Substitutions in a nanobody against a bacterial glyoxalase

The target is a bacterial glyoxalase, with this sequence: MAITSGLNHLGLAVKDLRQTTKFFTEYLNWEESGFDSSYPRTSVTDGKVRLTLWQTDQQPDLNEFDRRTNVGLHHIAFEVESEQILNETYNLLKDRVRIEFSPELVGSGPRKHMMCYEPGGIRVEFIWQGQ

The starting nanobody, numbered sequentially along its chain, is: QVQLQESGGGLVQPGGSLRLSCTASESISSFLYMGWYRQISGKERELVARIFSKGGSTDYSDSVKGRFTITRDNTKNTVYLQMNSLKRGDTAVYYCNAVLFEKKRFTNIWGQGTQVTVSS

Predicted starting complex, target first:
């Protein structure tokens, strides 16, 4: 049995706090809490996962998200409850954010997933388990 | 059941204006978004404009940007589409749409449609 009982939260350094927060709250219907203007930072949740979002310094030499050259986050994946939700999430997002790939099978299936970039460039996956 | 009541369609000359209204039977702040689609004769229904409940962000199709404006009034549970500089190509049936996410599913709610005709 693992000593830990789950992920409490994930802290993300984000390029544009306002736009990343809106991605979660407006498009994914998450709830925001705990905004602190001094950093600035905020918190968002879907009721199961909590993210803390921390504004990076805005300067010309900011290192952009890059899964291959920056040690750290490769992507974050959120489960969706149905194929309908996966497809509708894609349709909602395709005109608002960059899509890496549209809904497709994971390997031979039955799982399906899609990948996009939130407004600051972090890779976000949505995955349906196929049941 | 949530119901959408549309009004404001009609006949107008090119260059004219119309304002569409859509009133919901319950609080519009509970929806993910509301908006307008249109169906031009012989074509599939297409998004015209939408407005999100949690932040009021808006999306417009390229064909209406700068001419149409979507707004909302939460106290009246109403969404408006102000349509200016109308062109003959805007002739269509316009449908109010509300999207709800609850019980782990998306639900689309549609109005009855209202005809907008741009003709001299």

All structures and binding changes here are computed, with outcomes reflecting how a structure prediction model rates each variant's interface, and none has been measured.

The first variant changes L to H at position 32 in CDR1 and K to Y at position 54 in CDR2, and it scores far below the starting sequence. In the parent, L32 rests against target N29, while K54 hydrogen bonds to target N29 and the W30 backbone and forms a salt bridge with E31. The variant cannot be placed reliably on the target. Tyrosine cannot supply that salt bridge, a plausible cause, though H32 may also contribute.

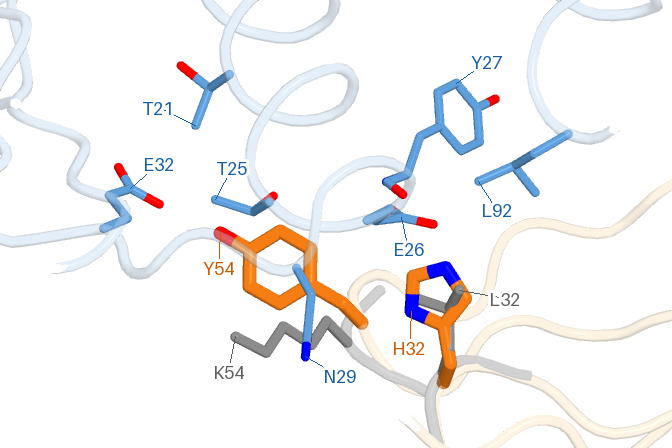
Binder K54Y and L32H, overlaid on the parent's pose near target E26 and N29, with old side chains gray, new ones orange and target residues blue. Each close-up shows one of several predicted models, with close polar atoms joined by dashes; the text counts only contacts that most of the models share.

Changing G to V at position 55 in CDR2 and K to H at position 104 in CDR3 gives a poorer predicted binder. V55 gains a backbone hydrogen bond to target E26, which glycine only grazed, and H104 still lies against target E81. However, binder K54 loses its hydrogen bonds to target N29 and W30, suggesting that the branched valine shifts the loop.

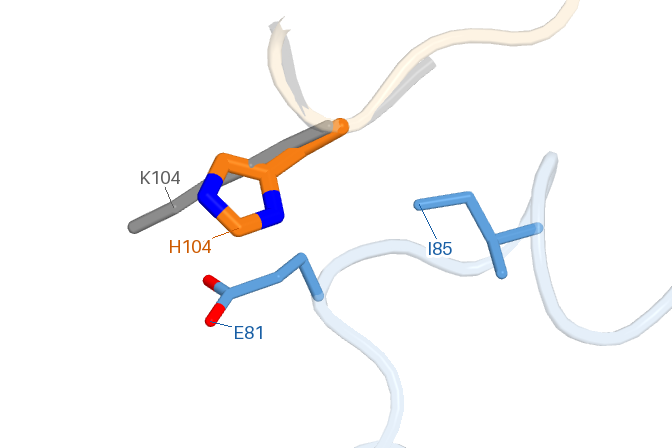
Binder K104H beside target E81 and I85.

A variant with G to T at position 55 and S to I at position 57 is predicted to impair binding severely. The parent's S57 hydrogen bonds to target E26 through both backbone and side chain, and isoleucine has no hydroxyl to offer. No dependable pose emerges, so the effects of the two substitutions remain unresolved.

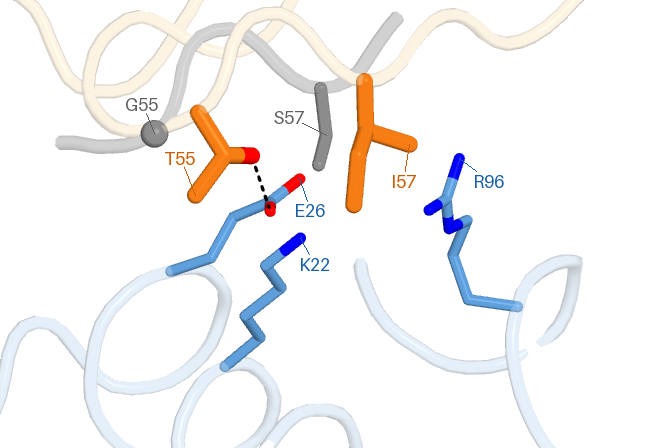
Binder S57I and G55T near target K22, E26 and R96.

With G to S at position 55 and K to R at position 104, the design scores below the parent sequence. S55 hydrogen bonds to target E26 and R104 forms a salt bridge with target E81. Against these gains, the arginine approaches the positively charged target K48, and binder S57 loses its backbone bond to E26. Either cost might outweigh the new bonds.

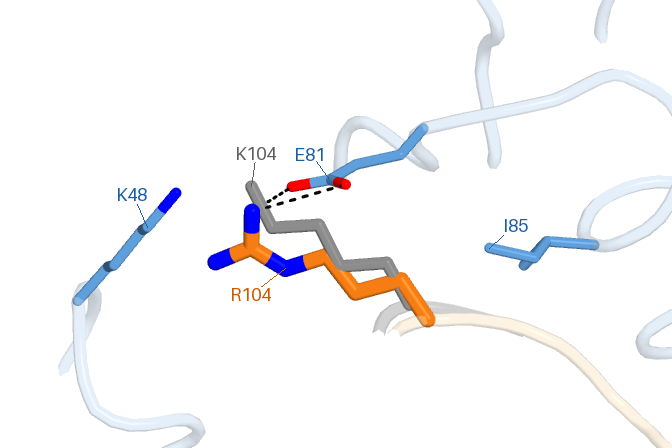
Binder K104R with target K48, E81 and I85.

Pairing S to I at position 57 with K to G at position 104 makes a much poorer predicted binder. Glycine removes the side chain that lay against target E81, and isoleucine again removes a hydroxyl beside target E26. Neither variant containing I57 settles into a reliable pose, which casts suspicion on it without isolating it.

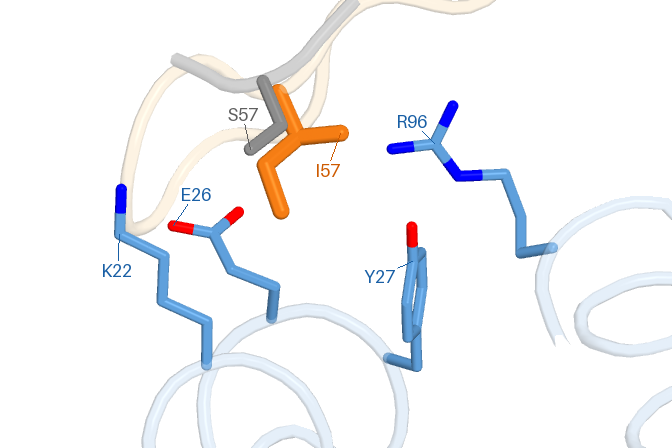
Binder S57I among target K22, E26, Y27 and R96.

The substitutions F to H at position 52 in CDR2 and G to S at position 55 are predicted to impair binding. F52 spans target E26, Y27 and L92, whereas the smaller, more polar histidine reaches only E26. Hydrogen bonds from binder K54, S57 and T58 also disappear. The phenyl ring may brace the loop, although S55 has now appeared in two lower-scoring variants.

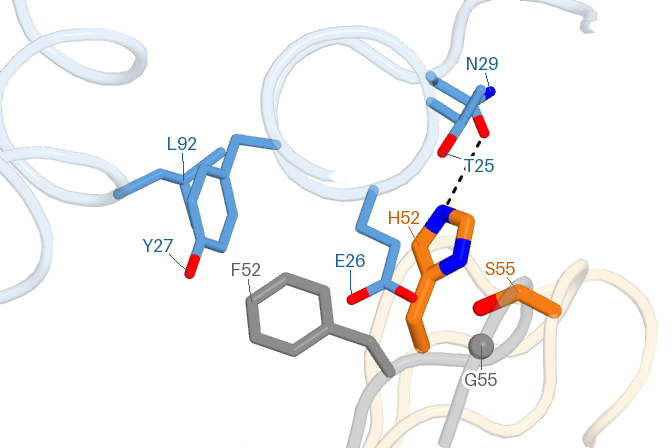
Binder F52H and G55S with target E26, Y27 and L92.

Substituting F to Y at position 52 and D to N at position 59, both in CDR2, drops the design far below the parent sequence. Neutral asparagine cannot keep the salt bridge from D59 to target R96, and tyrosine brings a hydroxyl toward the largely nonpolar contact with target Y27 and L92. The model finds no trustworthy pose, so both explanations are inferences.

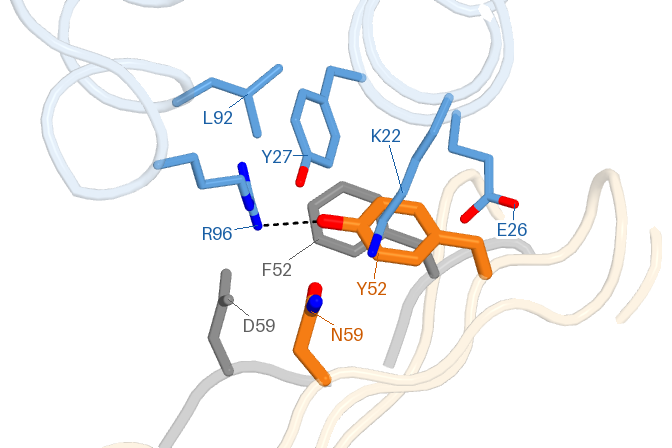
Binder F52Y and D59N near target Y27, L92 and R96.

The variant with D to E at position 59 and F to W at position 106 in CDR3 scores above the starting sequence and becomes the parent. E59 preserves the salt bridge with target R96. W106 keeps the backbone bond to target Q84 and the contact with E88, and its larger ring reaches L92, plausibly covering more of this helix. Elsewhere, binder G56 gains a backbone bond to target E26, while R50 loses its bond to the target L92 backbone and K54 its bonds to N29 and W30.

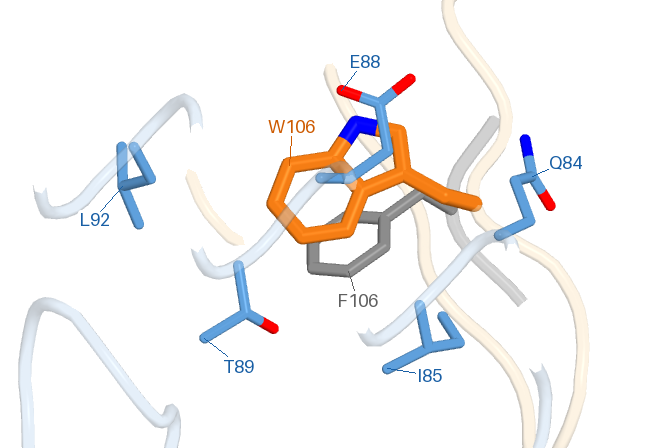
Binder F106W along target Q84, I85, E88 and L92.

On this background, F to L at position 101 in CDR3 and K to R at position 104 are predicted to improve binding, and both are carried forward. F101 had only a glancing contact with target N29 and I85, whereas leucine sits against N29. Binder K54 also recovers its hydrogen bond to N29. Like the lysine, R104 touches target E81 and makes a backbone bond to S82, so the visible gains lie around N29, though neither substitution is tested alone.

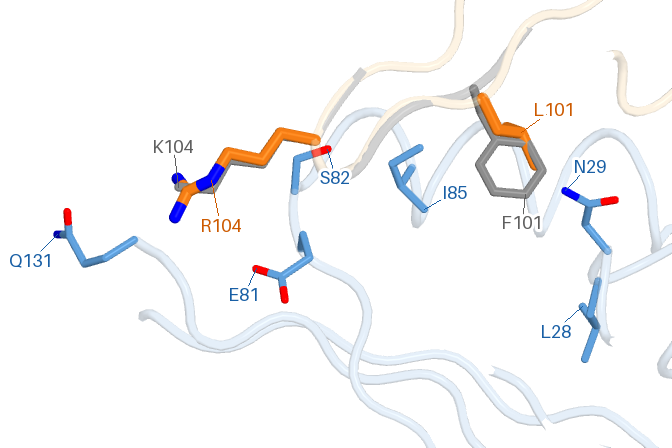
Binder K104R and F101L with target N29, E81, S82 and I85.

Reverting E to D at position 59 and W to F at position 106 yields a far poorer predicted binder. D59 still pairs with target R96, but F106 falls short of target L92. Binder L101 also loses target N29, and G55 loses a backbone bond to E26. This supports keeping E59 and W106 together, with the reach of the indole a likely reason.

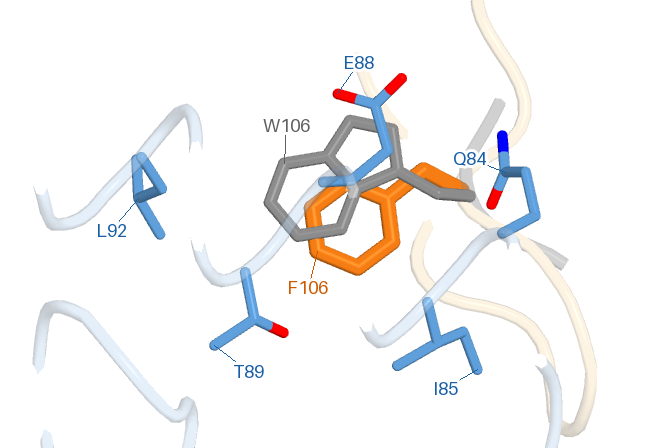
Binder W106F beside target I85, E88 and L92.

Introducing R to W at position 50 in CDR2 and K to Y at position 54 is predicted to impair binding greatly. Tryptophan removes a positive charge close to target R96 but adds considerable bulk, while tyrosine gives up the lysine's salt bridge with target E31. As with the earlier Y54 variant, no credible pose is found, which suggests that the lysine matters.

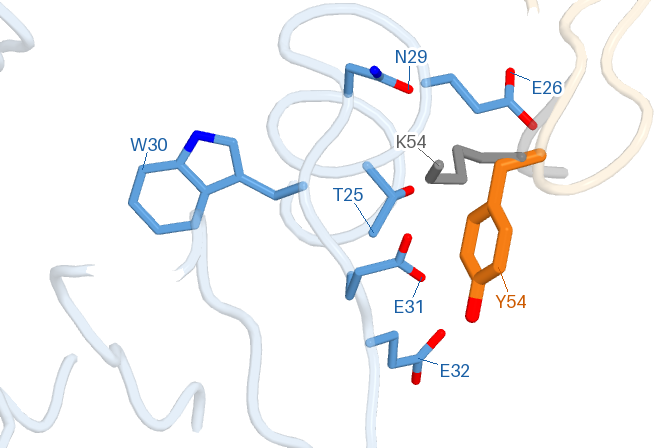
Binder K54Y, overlaid on the parent's pose beside target N29, W30 and E31.

A design carrying F to L at position 52 and L to I at position 101 scores far below the parent sequence. L52 retains target Y27 but lets go of E26 and L92, and I101 makes no lasting contact with the target. Binder G55 and S57 lose their backbone bonds to E26, and W106 loses L92. Both replacements are hydrophobic, so shape appears to count as well.

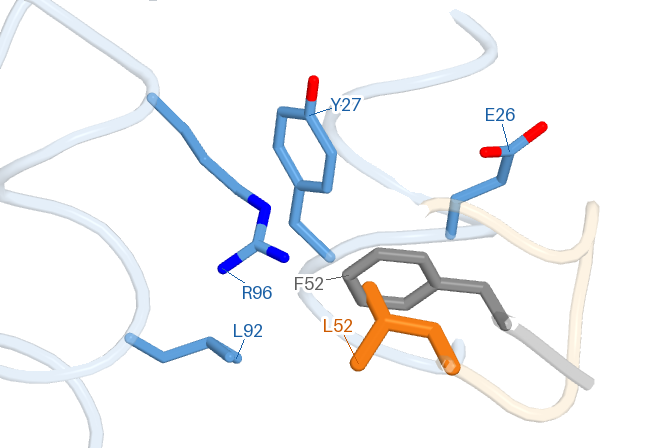
Binder F52L with target E26, Y27, L92 and R96.

Changing L to M at position 32 and R to E at position 104 produces a much poorer predicted binder. Methionine keeps the contact with target N29. E104 keeps the backbone bond to target S82 but places a negative charge beside target E81, making repulsion the likelier explanation. Binder W106 also slips off target I85.

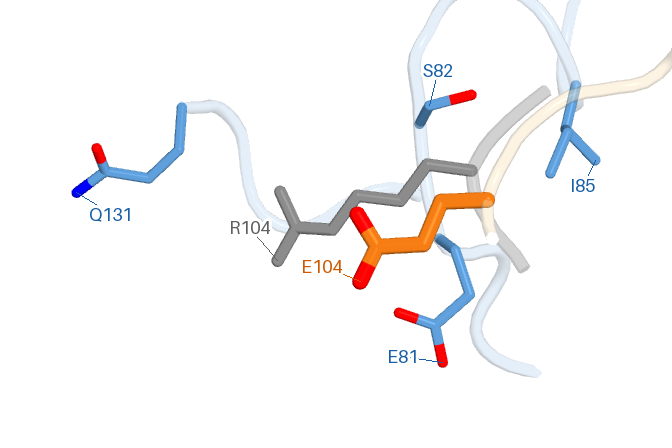
Binder R104E near target E81, S82 and I85.

With E to K at position 59 and L to R at position 101, the variant falls far below the parent sequence. Lysine replaces the acidic partner of target R96 with a like charge, and arginine puts a long, charged side chain where leucine met target N29. Either could be disruptive, and the predicted pose is too uncertain to tell.

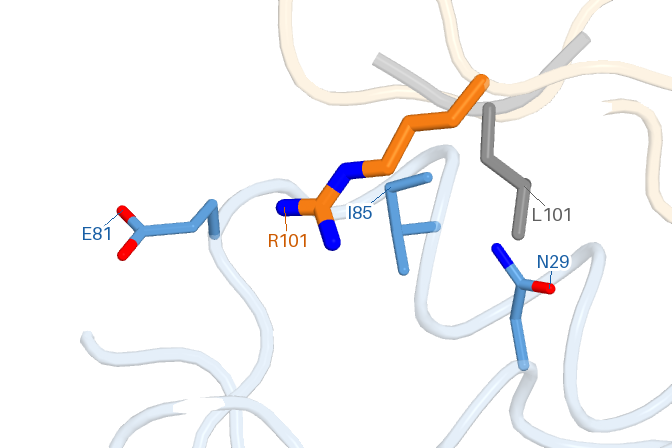
Binder L101R, overlaid on the parent's pose near target N29, E81 and I85.

The combination of R to Q at position 104 and W to H at position 106 is predicted to impair binding. Q104 holds the backbone bond to target S82 but no longer touches E81. H106 contacts only target E88, its backbone bond moving there from Q84. The smaller ring leaves I85 and L92, consistent with a preference for a broad aromatic surface.

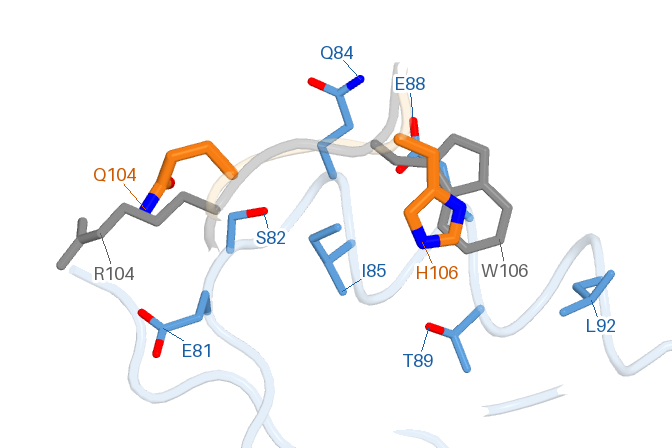
Binder W106H and R104Q with target E81, Q84, I85, E88 and L92.

Substituting R to L at position 50 and E to S at position 102 in CDR3 gives a better predicted binder, and both are kept. R50 sat close to the like-charged target R96, which neutral leucine merely brushes. Position 102 hardly meets target I85 with either side chain. Relief of repulsion is the more apparent explanation, but a contribution from serine cannot be excluded.

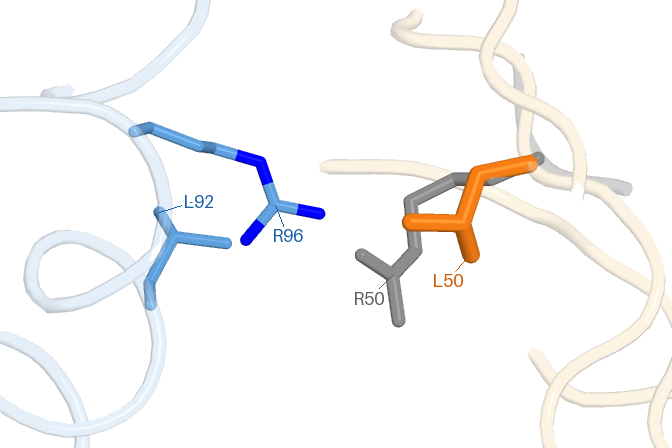
Binder R50L beside target L92 and R96.

That variant is the best overall, carrying L50, E59, L101, S102, R104 and W106. It scores far above the starting nanobody, and its interface is predicted with confidence. Its sequence is: QVQLQESGGGLVQPGGSLRLSCTASESISSFLYMGWYRQISGKERELVALIFSKGGSTEYSDSVKGRFTITRDNTKNTVYLQMNSLKRGDTAVYYCNAVLLSKRRWTNIWGQGTQVTVSS

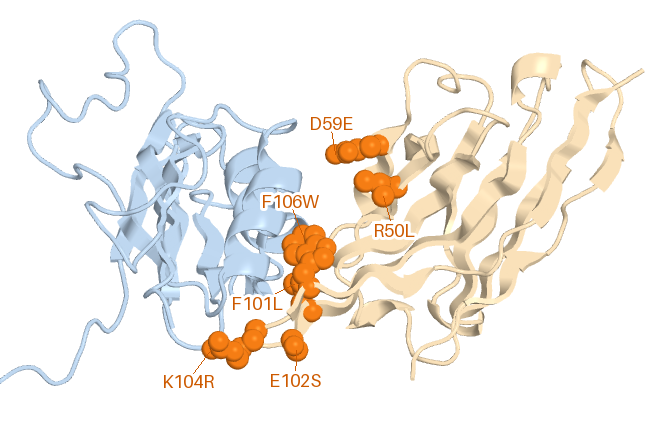
The final complex, with the target pale blue, the binder pale orange and side chains that differ from the start as orange spheres.

The predictions favor a binder that grips this target through CDR2 and CDR3, although every substitution was tested with a partner, so individual preferences are inferred. In CDR2, they favor phenylalanine at 52 against target Y27 and L92, lysine at 54 for target N29 and E31, and small residues at 55 to 57, here two glycines and a serine, to hydrogen bond with target E26. Target R96 appears best met by glutamate at 59, with neutral leucine nearby at 50. In CDR3, they favor leucine at 101 against target N29, a long basic side chain at 104 beside target E81, and tryptophan at 106 across target I85, E88 and L92. They argue against like charges facing target E81 or R96, smaller or more polar side chains at 52 and 106, tyrosine at 54, and added bulk at 55 or 57.